Target: a self-protective colicin-like immunity protein from Oxalobacteraceae.

Target sequence: MSEKLLRFVEEFLATESNAEVFADEFIKRWKKEGASGLALSDNPQLSEVLSSTFCLADMYNPDADRESYELDEHKLRVEIRKLIDGILLRSSA

Starting minibinder sequence: SEKEEKLENLKEIYEKLERLQELYEQEKPDDIDEVIEIAKEIEELWYEAAGGGFYFFELVPIVEIGSPEKIRDKIDNLLAFVEFKIRRAEN

The predicted pose of the binder on its target:
């Protein structure tokens, strides 16, 4: 189940898709999978990548009034890439 | 045990987030000092529980300068996040 959500993240990184739409939709889908209990079956690495992506999406602000603790699109993409490379690629055989 | 300590810290964070939610049920909380103190406590508990990373280190700035609507949305998202971590830890 959560593999579709990971693919959604990977597609965002691979395209020039709208970051606000991505962040809003990711937050909704992550909450739904968590509430239903489906996300509880994810292996630890996948679970960490997706929950950390949730935190990053929550800190994204598309507007010019962005504070220093908030992310713009560039930082959002960079940090998500770091998560995937650091957690999933290092754990693969 | 480390698992039990982590779970207890997560539950305490959840209770404190519920208190913040209560304070923001009105248009704006009357006691901003209480809000800031709770946010500091949450950041400390998260750092101890699992290294919440930069996400929880940012809660104090959010409650200090965010709009009430932004703060409510943040609290809602943190409640969902912490509830998930609790359920995962109980399994």
């Amino acid at each position: 189940m959560s593999e579709k959500l990971l693919r959604f993240v990977e597609e965002f990184l691979a395209t020039e898709s709208n970051a606000e739409v991505f962040a809003d939709e990711f937050i909704k889908r992550w909450k739904k999978e968590g509430a239903s209990g489906l996300a509880l079956s994810d292996n630890p690495q996948l679970s960490e990548v997706l929950s950390s992506t949730f935190c990053l999406a929550d800190m994204y602000n598309p507007d010019a009034d962005r504070e220093s603790y908030e992310l713009d699109e560039h930082k959002l993409r960079v940090e998500i890439r770091k998560l995937i490379d650091g957690i999933l690629l290092r754990s693969s055989a | 045990s480390e698992k039990e300590e982590k779970l207890e810290n997560l539950k305490e964070i959840y209770e404190k987030l519920e208190r913040l939610q209560e304070l923001y049920e009105q248009e704006k909380p009357d006691d901003i000092d209480e809000v800031i103190e709770i946010a500091k406590e949450i950041e400390e508990l998260w750092y101890e529980a699992a290294g919440g990373g930069f996400y929880f280190f940012e809660l104090v700035p959010i409650v200090e300068i965010g709009s009430p609507e932004k703060i409510r949305d943040k609290i809602d998202n943190l409640l969902a996040f912490v509830e998930f971590k609790i359920r995962r830890a109980e399994n």

Every structure and binding call here comes from prediction, not measurement.

## Round 1

Q: Briefly, what do the binder edits A80G and R88K do to predicted binding?

A: They impair it, so the starting sequence remains the working design. Both sit in the binder's fourth helix. A80 rests against target K31, a contact that glycine loses, and glycine also tends to loosen helices. K88 keeps arginine's hydrogen bonds to the backbone of target L40 and D42 and leans on L40, but gives up target S47. Either edit could be responsible.

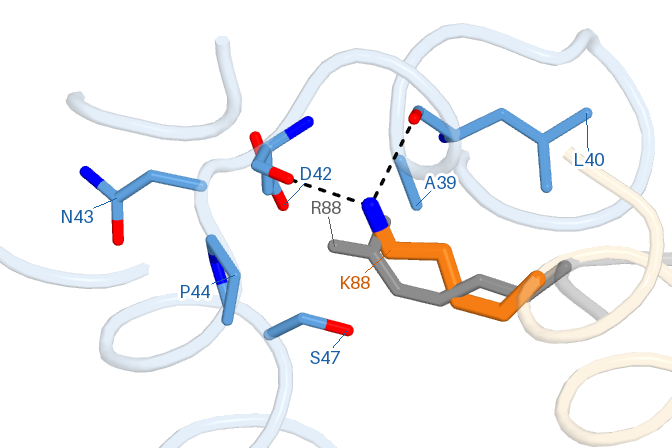
R88K near target L40, D42 and S47, with the old side chain gray, the new one orange and target residues blue. These views use one predicted model apiece and draw its polar contacts as dashes; the text goes by what most predictions agree on, which may be fewer bonds.

## Round 2

Q: Do Y55N and D76L compromise predicted binding relative to the working design?

A: No, they roughly match it and are not kept. Y55, in a binder loop, lies against target C55 and M59, while asparagine makes no lasting contact. Neither does aspartate or leucine at 76. The tyrosine's packing appears dispensable.

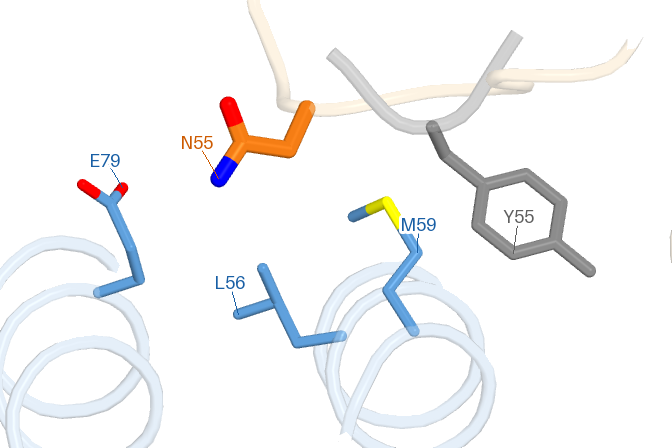
Y55N near target L56, M59 and E79, with the old binder overlaid on the new pose.

## Round 3

Q: How would binding shift if the binder took on E58L and F81Y?

A: It would probably not shift, so the working design stays. Loop position 58 touches target Y69 as either glutamate or leucine, suggesting that its charge matters little. In the fourth helix, Y81 sits against target W30, S51, F54 and C55 just as phenylalanine does. This largely hydrophobic patch accepts the added hydroxyl with no evident gain.

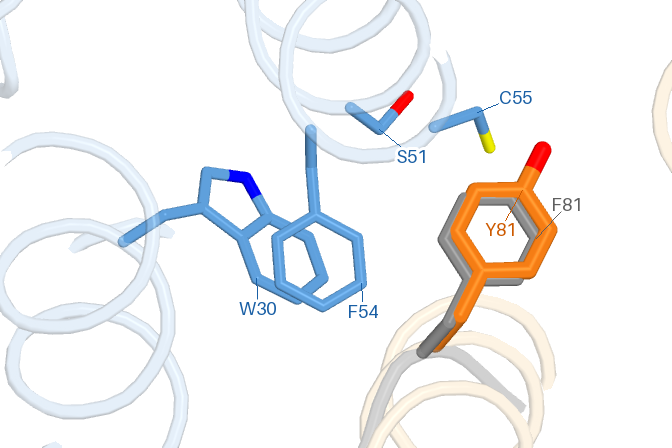
F81Y beside target W30, S51, F54 and C55.

## Round 4

Q: Say whether K70W and R87N raise predicted binding.

A: They don't; they lower it sharply and are discarded. Tryptophan cannot replace K70's salt bridge to target E70 and finds no other partner. Farther along the fourth helix, R87 hydrogen-bonds to the backbone of target G34 and lies across L40, which the shorter asparagine only grazes. Binder I65 also loses target Y69. Long, positive side chains seem to suit these sites, though the pair hides which matters more.

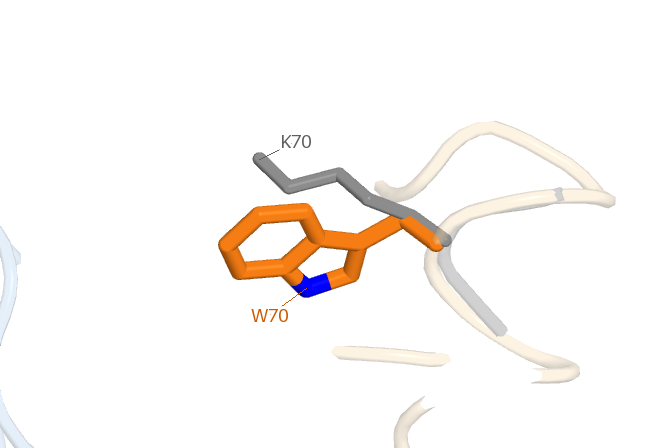
K70W, with the old binder overlaid on the new pose and no target residue close enough to draw.

## Round 5

Q: Briefly, what happens to predicted binding with I62L and N77Y?

A: It is badly impaired, and neither edit is kept. In the working design, I62 in the third helix touches target Y69. N77 in the fourth hydrogen-bonds to target K31 and D58 while fitting against target F54. The edited binder cannot be placed reliably, so its contacts are unknown. Tyrosine may be too bulky for asparagine's site, but I62L could contribute.

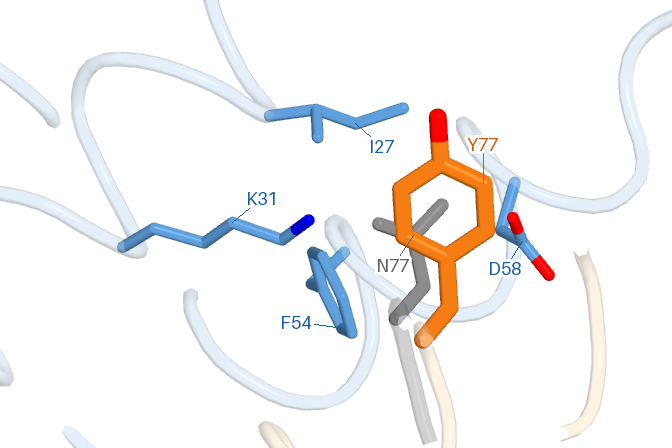
N77Y with target I27, K31, F54 and D58.

## Round 6

Q: Do A80K and F81S compromise predicted binding?

A: Yes, they do, and both are dropped. K80 still touches target K31, although it brings like charges together. S81 reaches only target F54, giving up the ring's contacts with W30, S51 and C55. Leaving that hydrophobic patch poorly covered is a plausible cause, but the lysine may share the blame.

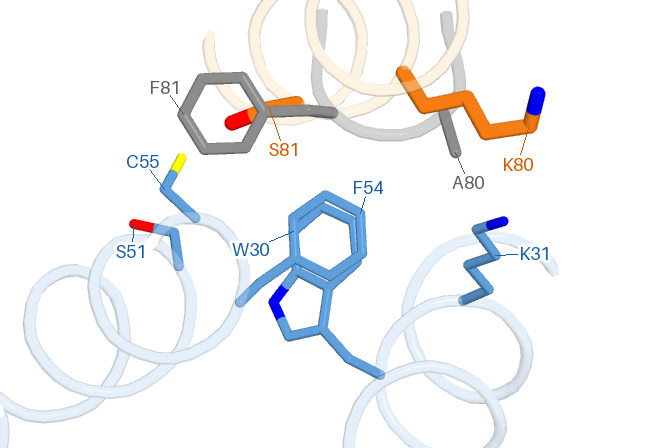
F81S and A80K near target W30, K31, S51, F54 and C55.

## Round 7

Q: How would binding shift with the binder edits F54M and N77W?

A: It would likely weaken greatly, so the working design stands. The binder's loop residue 54 trades a glancing touch on target L56 for contact with target E48. W77 still meets target F54 but loses the hydrogen bonds to K31 and D58. Both large rings tried at 77 accompany steep declines, suggesting a need for a compact polar residue, though neither is tested alone.

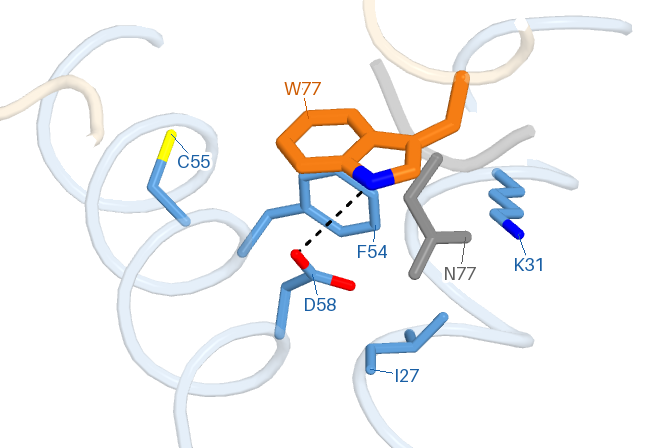
N77W with target I27, K31, F54, C55 and D58.

## Round 8

Q: Say whether I65F and K74A raise predicted binding.

A: They don't; it is flat, and they are set aside. In the third helix, I65 touches target E67 and Y69, whereas phenylalanine keeps only E67. In the fourth, alanine removes K74's salt bridge to target D58. That bridge appears expendable, perhaps because N77 still engages D58.

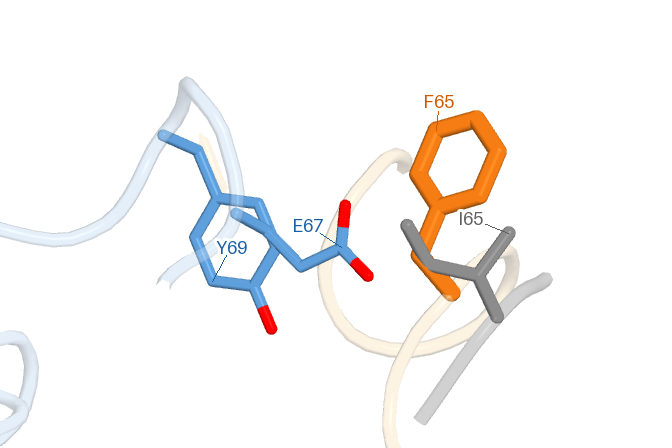
I65F beside target E67 and Y69.

## Round 9

Q: Briefly, what is the predicted effect of I65M and R88L on binding?

A: Essentially none, so neither is adopted. M65 keeps target Y69 and lets go of E67. L88 gives up arginine's hydrogen bonds to target L40, D42 and S47 and simply rests on L40. Hydrophobic contact may compensate, or those bonds may add little over bonding to water.

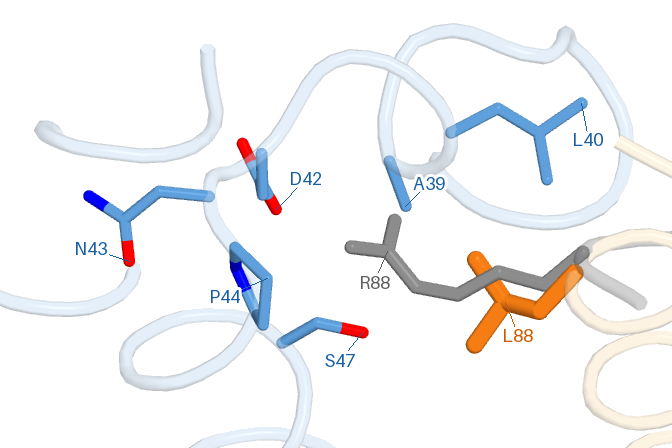
R88L near target L40, D42 and S47.

## Round 10

Q: Do K74S and F81L compromise predicted binding?

A: No, they about match the working design, which stays unchanged. S74 replaces the salt bridge to target D58 with a hydrogen bond. L81 loses target S51 and C55 but holds W30 and F54. Covering those aromatic residues may be enough here, and leucine manages it where serine does not.

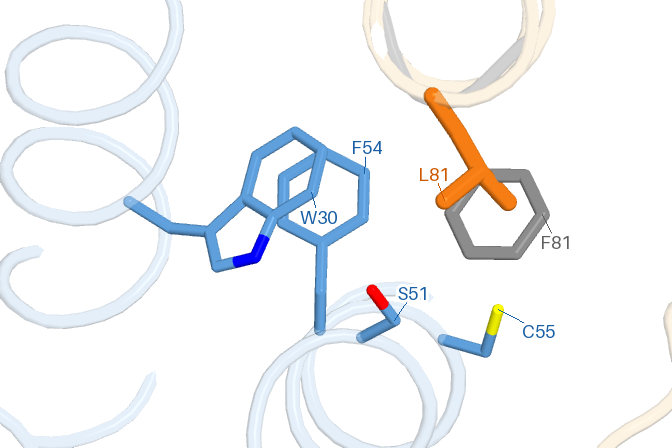
F81L beside target W30, S51, F54 and C55.

## Round 11

Q: How would binding shift if the binder took on E58Q and R88V?

A: It would probably stay level, and the edits are left behind. Q58 touches target Y69 as glutamate does. V88 only brushes target L40 and S47 and makes none of arginine's hydrogen bonds. With so little replacing them, those bonds seem to contribute little overall.

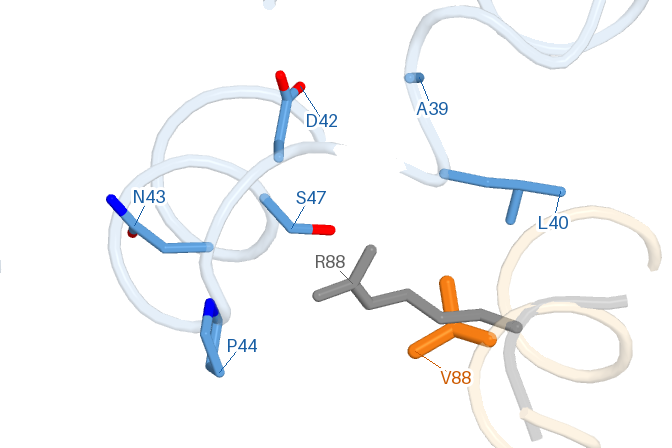
R88V near target L40, D42 and S47.

## Round 12

Q: Say whether A49V and R88Y raise predicted binding.

A: They do, and both enter the working design. Position 49, in the second helix, has no lasting target contact before or after. Y88 lies against target L40 and S47 and hydrogen-bonds to the backbone of D42. Binder N91 also gains a hydrogen bond to the backbone of target L40. Tyrosine's broad ring and polar tip plausibly suit this mixed surface, though V49 could help indirectly.

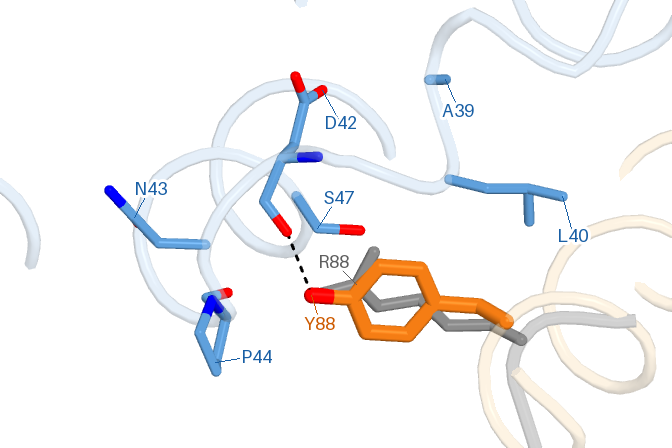
R88Y near target L40, D42 and S47.

## Round 13

Q: Briefly, what do G53K and A80W do to predicted binding?

A: They improve it, and both are carried forward. Loop position 53 makes no lasting target contact as glycine or lysine. W80 keeps alanine's contact with target K31 and extends to A35, probably covering more nonpolar surface. Meanwhile, binder F56 gains target L56 and binder E58 loses target Y69. K53 may be reshaping that loop, so tryptophan cannot take sole credit.

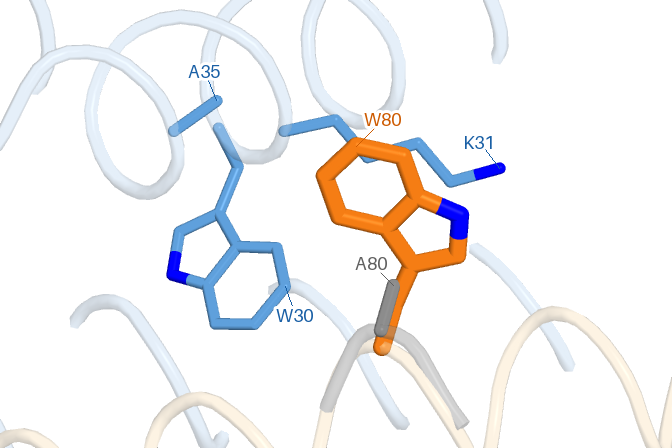
A80W beside target W30, K31 and A35.

## Round 14

Q: Do K28L and P61I compromise predicted binding relative to the updated working design?

A: No, they roughly equal it and are not retained. Loop position 28 has no lasting target contact either way. In the third helix, isoleucine rests on target Y69 as proline does, and binder E58 regains contact with that ring. Either nonpolar residue seems adequate at 61.

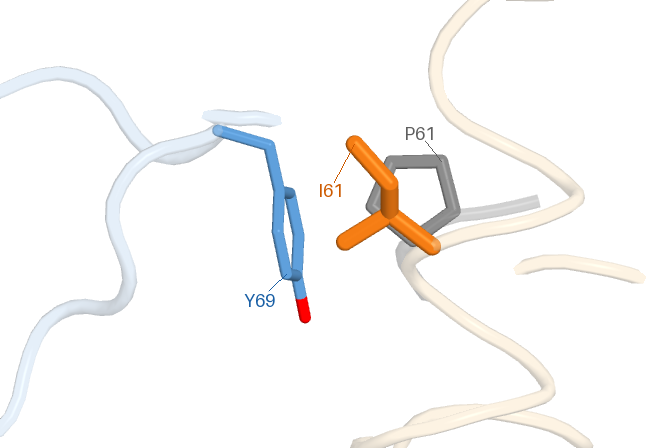
P61I beside target Y69.

## Round 15

Q: How would binding shift with F81L and Y88T?

A: It would likely weaken, so F81 and Y88 stay. L81 retains target W30, F54 and C55 but loses S51. T88 scarcely reaches target L40 and loses S47 and the hydrogen bond to D42. Binder N91's bond to L40 disappears too. Since F81L is tolerated in round 10, losing tyrosine is the likelier cause, although the surrounding sequence differs.

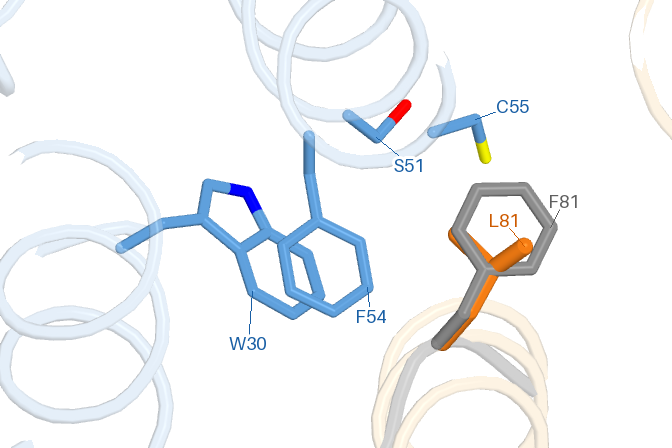
F81L with target W30, S51, F54 and C55.

## Round 16

Q: Say whether I42V and A89L raise predicted binding.

A: They don't; it is flat, and neither is kept. Position 42 in the second helix and position 89 in the fourth make no lasting target contact before or after, so these hydrophobic swaps have little obvious way to affect the interface.

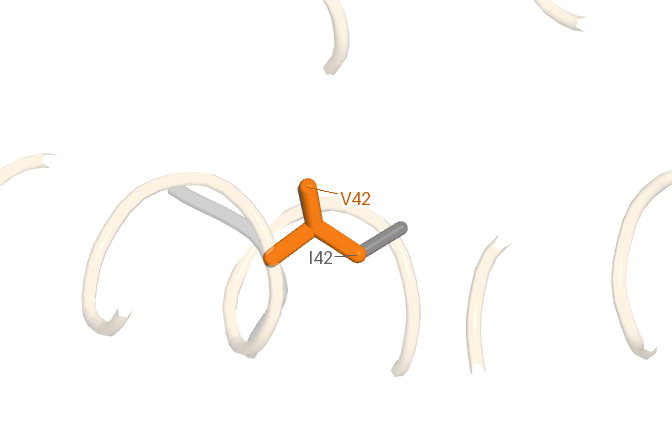
I42V, with no target residue close enough to draw.

## What the target wants

The best design comes from round 13 and carries A49V, G53K, A80W and R88Y. Its interface is modelled with confidence, and it is predicted to bind far better than the start.

Final sequence: SEKEEKLENLKEIYEKLERLQELYEQEKPDDIDEVIEIAKEIEELWYEVAGGKFYFFELVPIVEIGSPEKIRDKIDNLLWFVEFKIRYAEN

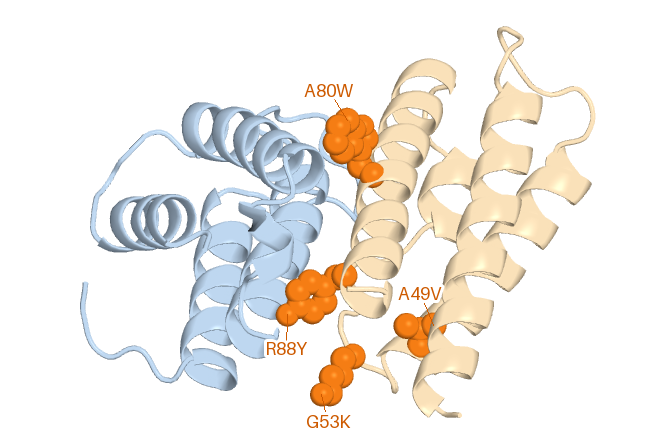
The final complex, with the target pale blue, the binder pale orange and side chains that differ from the start as orange spheres.

The predictions favor an interface carried by the binder's fourth helix, with rings covering the target's nonpolar surface. They favor tryptophan at 80 against target K31 and A35, and tyrosine at 88 against target L40 and S47, bonded to the backbone of D42. Position 81 suits a sizeable hydrophobic residue over target W30 and F54: phenylalanine, tyrosine or, in one setting, leucine.

Among the polar contacts, they favor keeping compact N77 for target K31 and D58, K70 for target E70, and R87 for the backbone of target G34. Binder F84, on target W30, A39 and L40, and binder K85, paired with target E48, also contact the target but are never varied. Positions 55, 58, 61, 65 and 74 tolerate the substitutions tried.

The predictions disfavor large rings at 77, glycine at 80, serine at 81, threonine in place of Y88, and losing K70 and R87 together. Because all edits come in pairs, each preference for a single position remains an inference.